Biochemist: The target is a DUF3024 domain-containing protein from Verrucomicrobiota, with this sequence: MAFTEEEVERILEVLEDEFWSKRRPPLHLRNKVREGQRIENQAVELYFERPAFRKPDTWIEESIVKIRYVRKTNRWKLYWMRADLKWHGYVPYPEAESLSEALAVVQENEYGCFFG

The starting binder is this nanobody: EVQLVESGGGVVQPGGSLRLSCAASGFTIGGASMYWYRQAAGIERELIAAIFRNDLTDYVDSVKGRFTISRDNSENTMYLQMNSLRAEDTGLYYCARRESGGLGSYSDEEPDHSWGQGTLVTVSS

A model of the two together, with the target as the first chain:
Amino acid sequence: MAFTEEEVERILEVLEDEFWSKRRPPLHLRNKVREGQRIENQAVELYFERPAFRKPDTWIEESIVKIRYVRKTNRWKLYWMRADLKWHGYVPYPEAESLSEALAVVQENEYGCFFG
Amino acid sequence: EVQLVESGGGVVQPGGSLRLSCAASGFTIGGASMYWYRQAAGIERELIAAIFRNDLTDYVDSVKGRFTISRDNSENTMYLQMNSLRAEDTGLYYCARRESGGLGSYSDEEPDHSWGQGTLVTVSS
């Protein structure tokens, strides 16, 4: 079941207040790196965009995290992008009780799996 | 100044082995997530292996089981052991500290300068 408009509005507020306020690239770098997000299919995907190596007019996504909401359990599952270019469960902290909790885990980035 | 210098490439027969080195300066390799990329002629660089701060390793399917990424913190050097080499492994190999994203990664002067000359691996009979 998709997020409602009200749920999306709440998610956007949490993302801004608790994640992008701390991680958004500085404005003077917007031609080299930008923040991005996708809210669909009961999941929040966060990523950076940057120009492709030899194609400066083509922007590519570099995944940070996917956080999927499970309505039945009211839990948020964390996934990270591995080298096979697929989402894998984040074994050190596979689920959280809230989006805020999940974002704190991503911010901590204890093992460098979400950011380099 | 951050520098990464790749070495150890060469010409090898199919089935052979090579060990690549990535000497780092300007930062401590043990506190970073480190990556190997390769670039075949006419295509974009592709990630092939990663080693994370907790020493978890990750590989693309095409090299899994044949390549091993490792590091020696006392020498500030990362390695890629390549076994059972195939013709499709031919290419220019680069190491990187991944510069995308939030903390300290988005300096104007580092994204393009994080790539050295690479080390060439040619697998041919």

How does it sit on the target?

Structural biologist: CDR2 supplies much of the interface, lying against the target's Trp80, Arg82, Ala83 and Tyr111. From CDR3, Tyr106 covers the target's Pro25, Pro26, Leu29 and Val33, while the framework reaches target residues Phe53 to Lys55. Numbering is sequential along each chain, with no antibody scheme. All structures and binding effects here are computed, and confirming them would take experiments. Each step mutates the parent, the best binder so far, and its mutations carry forward only if it scores above that parent.

Biochemist: What happens with D58T+G101Y?

Structural biologist: The binder's Asp58 forms a salt bridge with target Arg82 and a hydrogen bond to the backbone of target Ala83, while Gly101 in CDR3 grazes target Phe48. The variant scores below the parent and has no reliable pose, so its contacts are unknown. Losing the charge pair is a plausible cause.

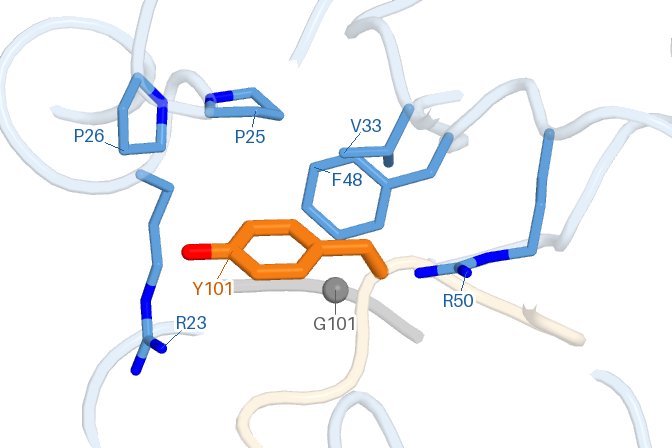
G101Y, with the old residue gray, the new side chain orange and target residues including Arg23, Phe48 and Arg50 blue. Throughout, dashed lines are the polar contacts of just the one model drawn; the text goes by what most predictions agree on, which may be fewer bonds.

Biochemist: And N54F+S100K?

Structural biologist: Asn54 in CDR2 rests on target Tyr111, and Ser100 in CDR3 brushes the target's Phe48, Arg50, Glu62 and Gly116. This pair scores below the parent and cannot be placed with confidence. Both replacements are larger, so crowding is possible.

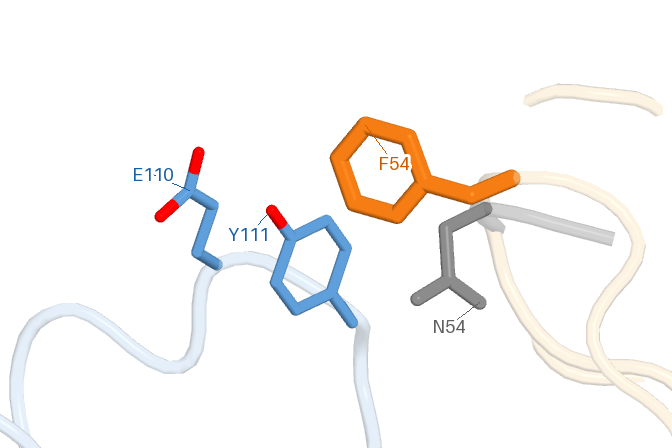
N54F overlaid on the parent's pose, beside target Glu110 and Tyr111.

Biochemist: How about D58N+G101S?

Structural biologist: These again replace the binder's aspartate at target Arg82 and its glycine near target Phe48. The result scores below the parent, with its placement uncertain. Asparagine keeps roughly aspartate's shape without the charge, which suggests the charge matters, although losing a flexible glycine could also contribute.

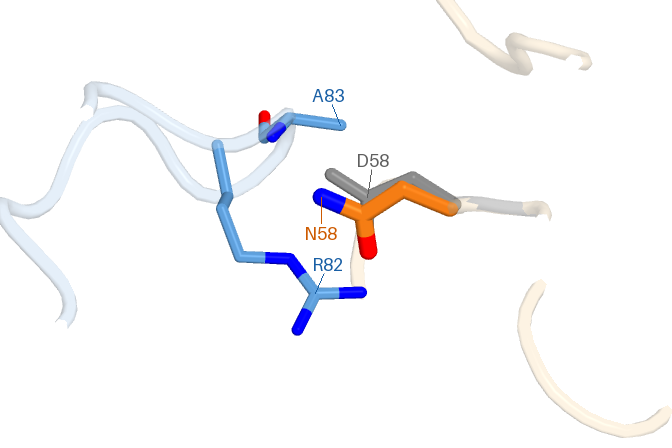
D58N laid onto the parent's pose, with target Arg82 and Ala83.

Biochemist: What does D58R+S100Y do?

Structural biologist: It changes the same salt-bridging aspartate, along with the binder's serine near target Phe48. It scores below the parent, and no dependable pose emerges. An arginine facing target Arg82 would probably be repelled, and tyrosine needs much more room than serine.

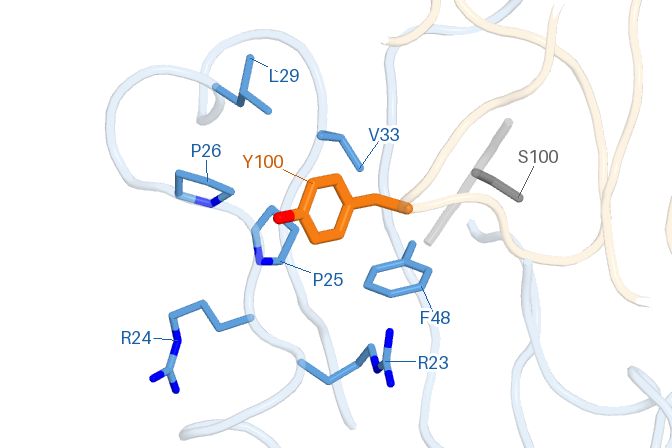
S100Y among target residues including Arg23, Pro25, Leu29 and Phe48.

Biochemist: What about R98Y+D108M, both in CDR3?

Structural biologist: Arg98 lightly touches target Glu62 and Gly116, and the backbone of Asp108 hydrogen-bonds to target Lys32. The step scores below the parent, without a trustworthy pose. A backbone bond could survive a side-chain swap, so the contacts offer no clear explanation.

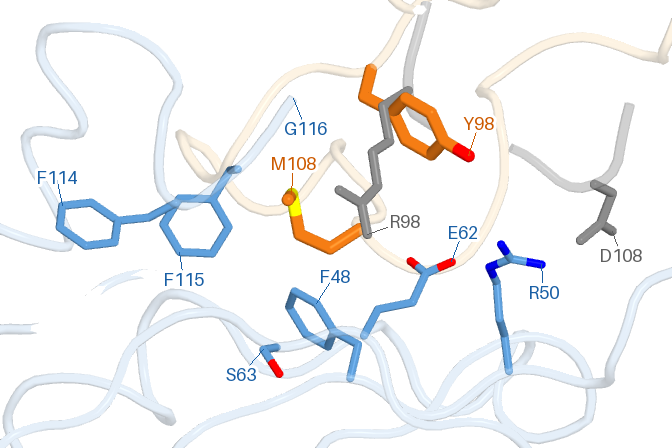
R98Y+D108M overlaid on the parent's pose, near target Phe48, Arg50, Glu62 and Gly116.

Biochemist: And R53V+L103Q?

Structural biologist: The binder's Arg53 lies against target Tyr111, pairs with it backbone to backbone, and hydrogen-bonds to the backbone of target Asn109. Binder Leu103 has no steady partner. Together the mutations score below the parent and leave the pose unresolved. Valine probably lacks the reach and hydrogen-bonding groups to replace arginine.

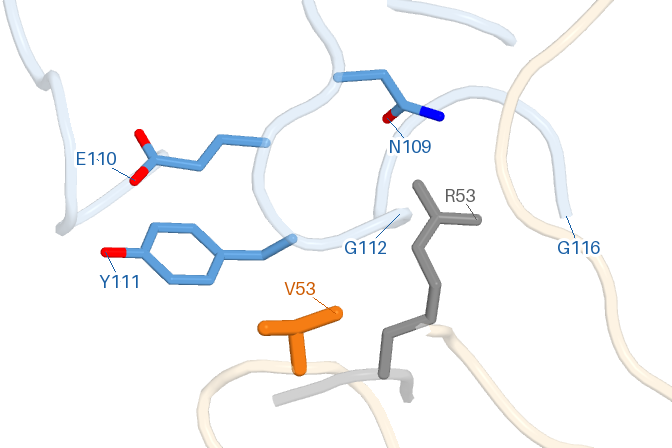
R53V beside target Asn109, Glu110, Tyr111 and Gly112.

Biochemist: Where does F52I+Y59T land?

Structural biologist: In CDR2, Phe52 sits against the target's Trp80, Gly112 and Cys113, while Tyr59 just reaches target Ala83. This one scores below the parent, with no convincing placement. Branched isoleucine may fit that surface less well than a flat ring.

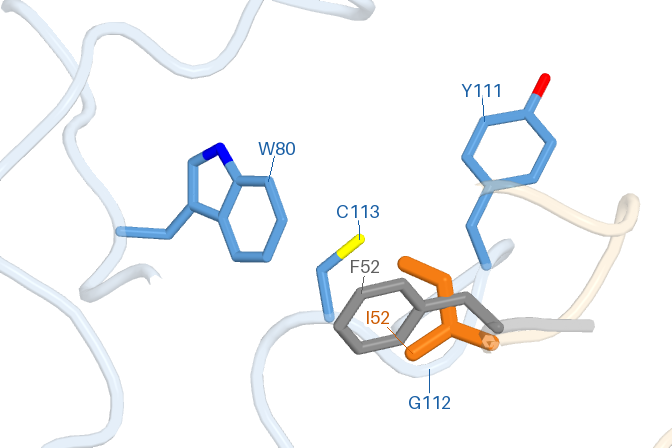
F52I laid onto the parent's pose, facing target Trp80, Gly112 and Cys113.

Biochemist: What of F52Y+R53T?

Structural biologist: These binder neighbours meet target Trp80 and Tyr111, respectively. The variant scores below the parent, and its pose is unreliable. Tyrosine keeps the ring, so the cost could lie in its added hydroxyl, the missing arginine, or both.

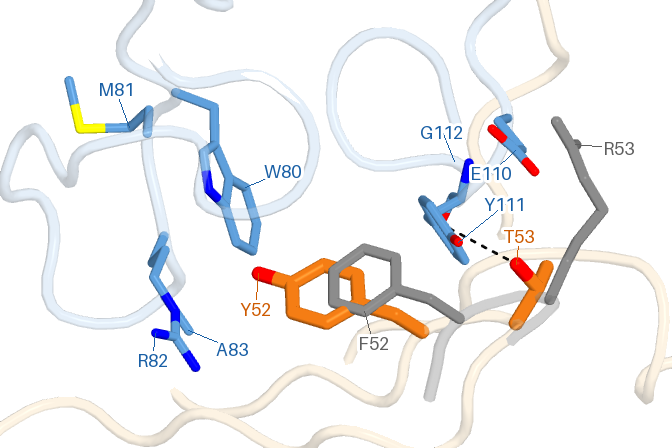
F52Y+R53T with target residues including Trp80, Arg82 and Tyr111.

Biochemist: And F52M+D108W?

Structural biologist: That replaces the binder's ring against target Trp80 and the aspartate whose backbone meets target Lys32. It scores below the parent, with no settled pose. Methionine is hydrophobic but flexible and may pack less neatly, while tryptophan adds considerable bulk.

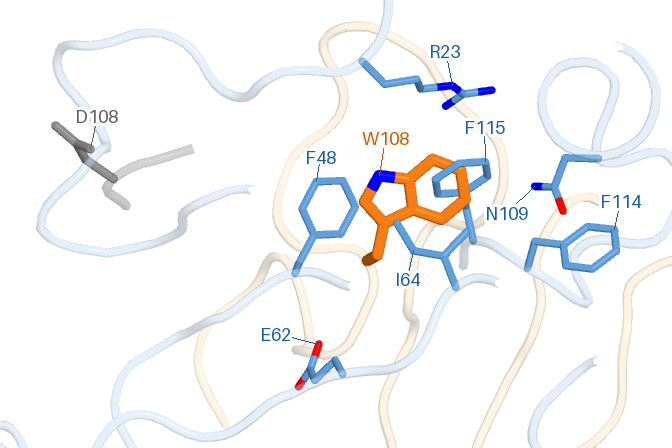
D108W overlaid on the parent's pose, with target Arg23, Phe48, Glu62 and Phe115.

Biochemist: How does F52M+R98Q compare?

Structural biologist: Binder Phe52, on target Trp80, now changes alongside the arginine that skims target Glu62 and Gly116. This too scores below the parent and cannot be placed reliably. The pattern suggests a preference for phenylalanine, though none of these steps changes it alone.

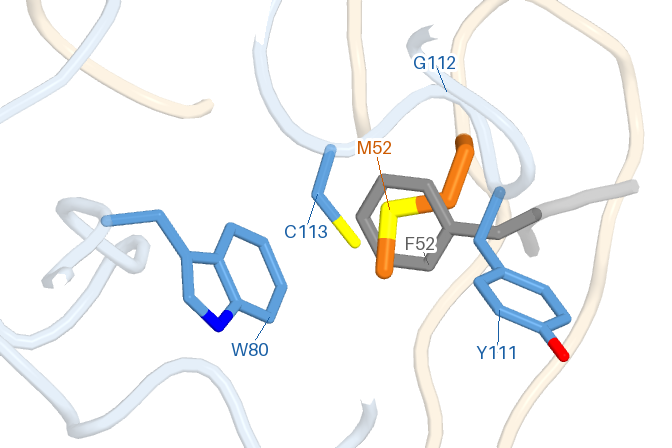
F52M beside target Trp80, Tyr111, Gly112 and Cys113.

Biochemist: What happens with R98D+S100R?

Structural biologist: Both original binder residues make glancing contact with target Glu62 and Gly116. The combination scores below the parent, leaving no credible pose. Aspartate near that glutamate might be unfavorable, but such faint contacts support little more than a guess.

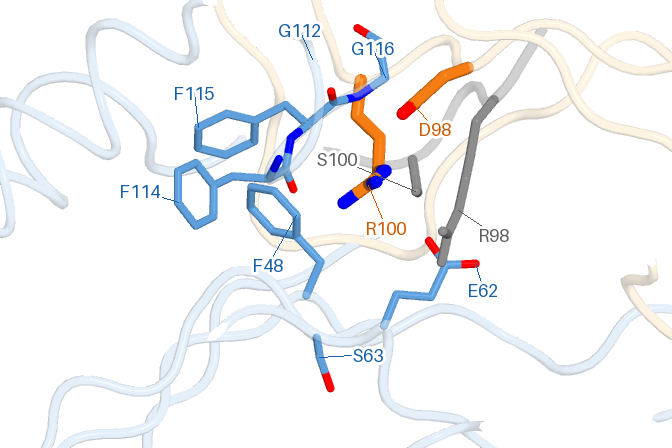
R98D+S100R laid onto the parent's pose, near target Phe48, Glu62 and Gly116.

Biochemist: And G101D+L103D?

Structural biologist: Binder Gly101 only grazes target Phe48, and binder Leu103 has no consistent contact. With both turned to aspartate, the design scores below the parent and its pose is doubtful. Nearby negative charges might disturb the loop, but the contacts don't establish a cause.

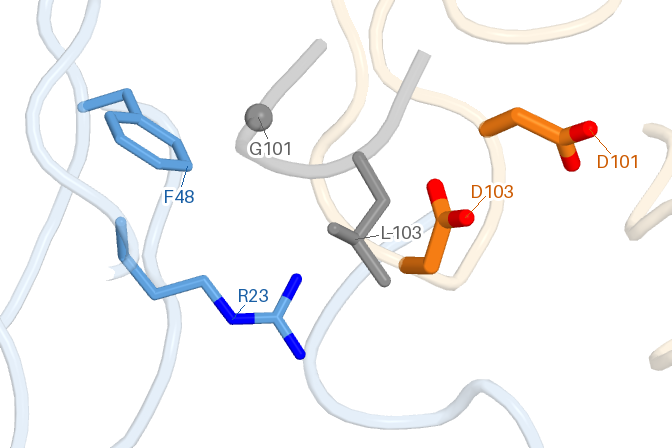
G101D+L103D with target Arg23 and Phe48.

Biochemist: What about L56W+G102Y?

Structural biologist: Leu56 in CDR2 rests on target Trp80, and Gly102 in CDR3 brushes target Arg23. This variant scores far above the parent and becomes the new parent. Trp56 keeps target Trp80 and adds Pro92 and Cys113. Tyr102 covers the target's Pro25, Pro26, Leu29 and Val33, taking over the prolines and leucine from binder Tyr106. The binder's Arg53 also gains a hydrogen bond to the backbone of target Gly116, and its Arg98 settles against that glycine. Broad rings probably bury more nonpolar surface, though neither mutation can be credited alone.

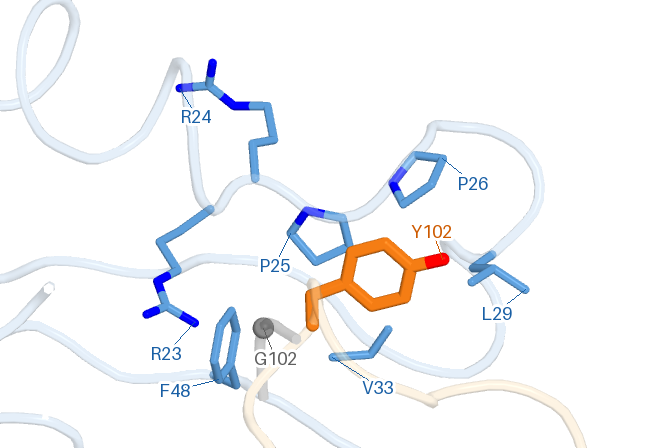
G102Y among target residues including Pro25, Pro26, Leu29 and Val33.

Biochemist: From that parent, what does E99N+P111A do?

Structural biologist: In CDR3, Glu99 shares a backbone-to-backbone hydrogen bond with target Gly116, and Pro111 has no steady contact. The step scores above the parent, so both mutations carry forward. Asn99 only skims target Arg50 and Gly116, but Ala111 nestles against target Leu29 and Lys32, and its backbone hydrogen-bonds to target Arg50. Removing proline's constraint may let the loop settle closer, although the two effects aren't separated.

Elsewhere, binder Gln39 meets target Phe53, the backbone of binder Ser100 bonds to target Arg23, and binder Tyr106 takes target Pro26 back from Tyr102. The bond from binder Arg53 to target Gly116 goes, as does the contact of binder Val60 with target Ala83.

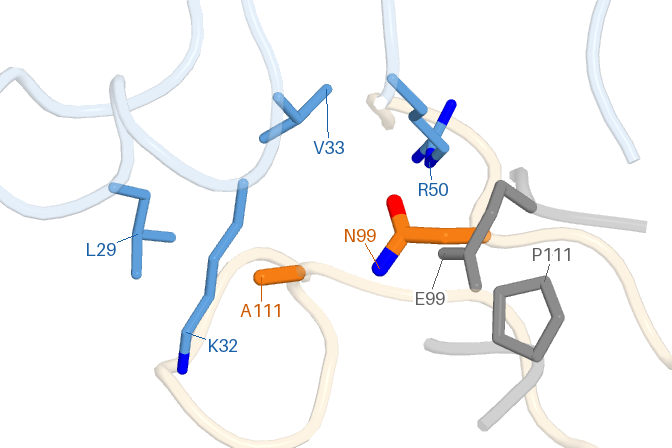
E99N+P111A, with the old binder laid onto the new pose, near target Leu29, Lys32, Val33 and Arg50.

Biochemist: How does R53Y+L103E fare?

Structural biologist: Binder Arg53 still engages target Asn109 and Tyr111, and binder Leu103 now lies against target Lys22. The variant scores far below the parent, with no reliable pose. Glutamate could in principle pair with that lysine, but any benefit seems outweighed by losing the arginine's contacts or the leucine's packing.

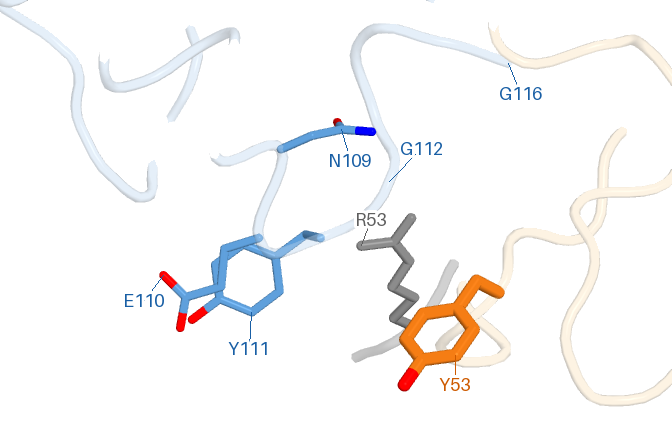
R53Y beside target Asn109, Tyr111 and Gly116.

Biochemist: And N54S+A111Y?

Structural biologist: Binder Asn54 touches target Tyr111, while binder Ala111 meets the target's Leu29, Lys32 and Arg50. This pair scores far below the parent. Ser54 keeps its partner, and the binder's new tyrosine keeps Leu29 and the backbone bond to Arg50, trading Lys32 for Val33 on the target. However, the framework's Gln39 and Glu44 stop packing against target Phe53, and binder Ser100 loses its bond to target Arg23. The larger ring may shift the binder enough to disturb those contacts.

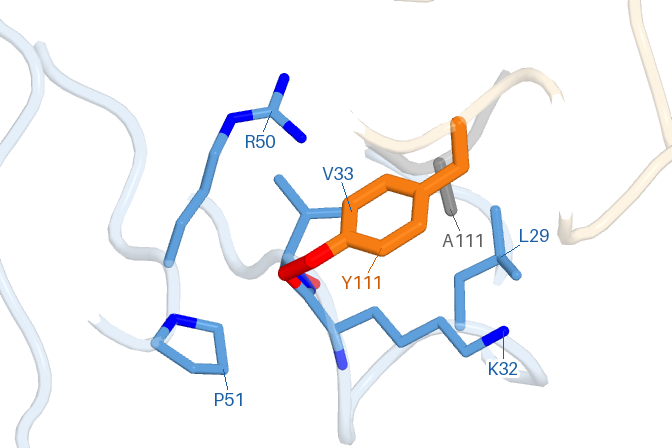
A111Y with target Leu29, Lys32, Val33 and Arg50.

Biochemist: What about S33Q+R53H?

Structural biologist: Ser33 in CDR1 hydrogen-bonds to the backbone of target Gly112 and touches target Gly116, while binder Arg53 holds the same target loop at Asn109 and Tyr111. The design scores far below the parent and cannot be confidently positioned. Glutamine may be too long for the serine's place, and histidine too short for the arginine's.

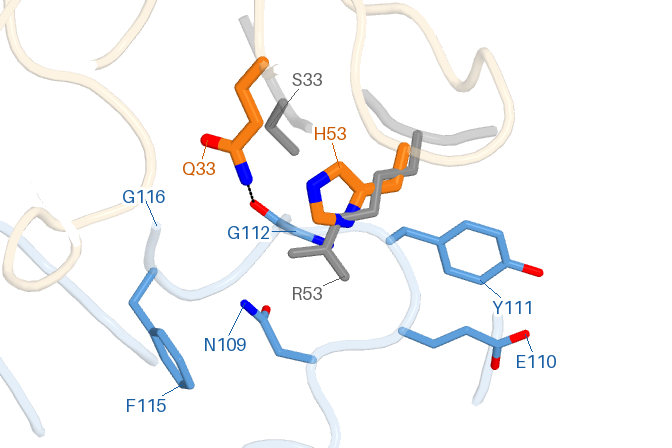
S33Q+R53H near target Asn109, Tyr111, Gly112 and Gly116.

Biochemist: What happens with N54F+S100E?

Structural biologist: Binder Asn54 rests on target Tyr111, and the backbone of binder Ser100 bonds to target Arg23. The outcome scores far below the parent. Phe54 retains its partner, while Glu100 lies against target Phe115 and no longer makes that bond. Binder Glu44 and Asp58 also lose their packing against target Phe53 and Ala83, respectively. Added bulk may unsettle the interface, but both steps containing N54F also change Ser100, so the cause stays ambiguous.

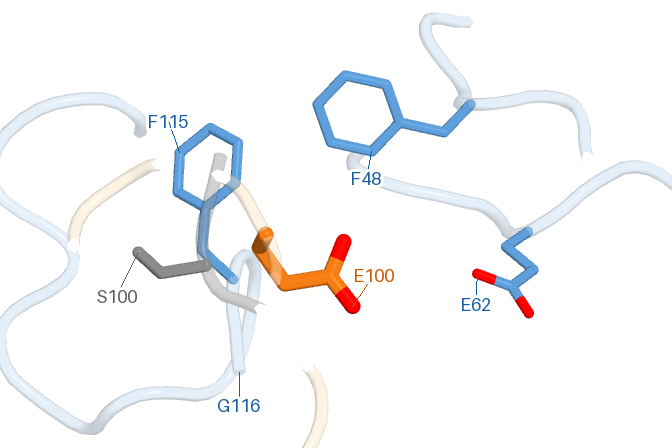
S100E beside target Phe48, Glu62, Phe115 and Gly116.

Biochemist: Which design is best overall?

Structural biologist: The one carrying L56W+E99N+G102Y+P111A. It scores far above the start, and its predicted interface is moderately confident. Its sequence is: EVQLVESGGGVVQPGGSLRLSCAASGFTIGGASMYWYRQAAGIERELIAAIFRNDWTDYVDSVKGRFTISRDNSENTMYLQMNSLRAEDTGLYYCARRNSGYLGSYSDEEADHSWGQGTLVTVSS

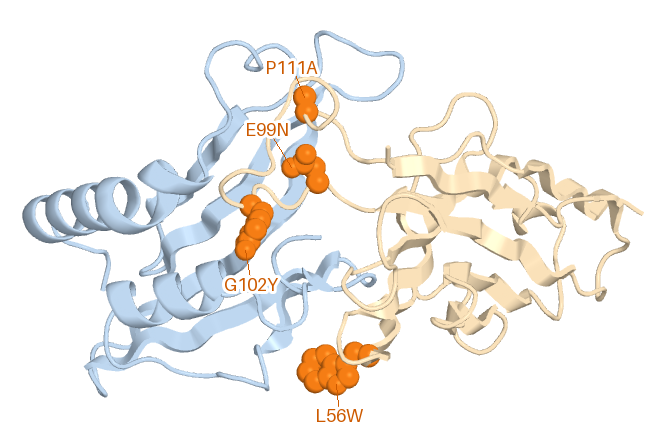
The whole final complex, with the target pale blue, the binder pale orange and the side chains that differ from the start as orange spheres.

Biochemist: So what does this target want from a binder?

Structural biologist: In CDR2, the predictions favor aromatic Phe52 and Trp56 around target Trp80, a long hydrogen-bonding Arg53 along target Asn109 and Tyr111, and a negative Asp58 opposite target Arg82. The binder's compact, polar Ser33 and Asn54 complete that side, and its framework Gln39 and Glu44 lie against target Phe53.

In CDR3, they favor aromatic cover for the target's nonpolar patch around Pro25 and Leu29. Tyr102 arrives with the largest gain, although Tyr106 is the steady contact there in the final model. The small Ser100 and Ala111 appear to let the binder's backbone reach target Arg23 and Arg50, while its His113 hydrogen-bonds to target Glu62.

The predictions disfavor removing the binder's charge at position 58, replacing its Phe52 or Arg53, and putting bulky side chains at its positions 33, 100 or 111. Since every step pairs two mutations, each preference for a single position remains an inference.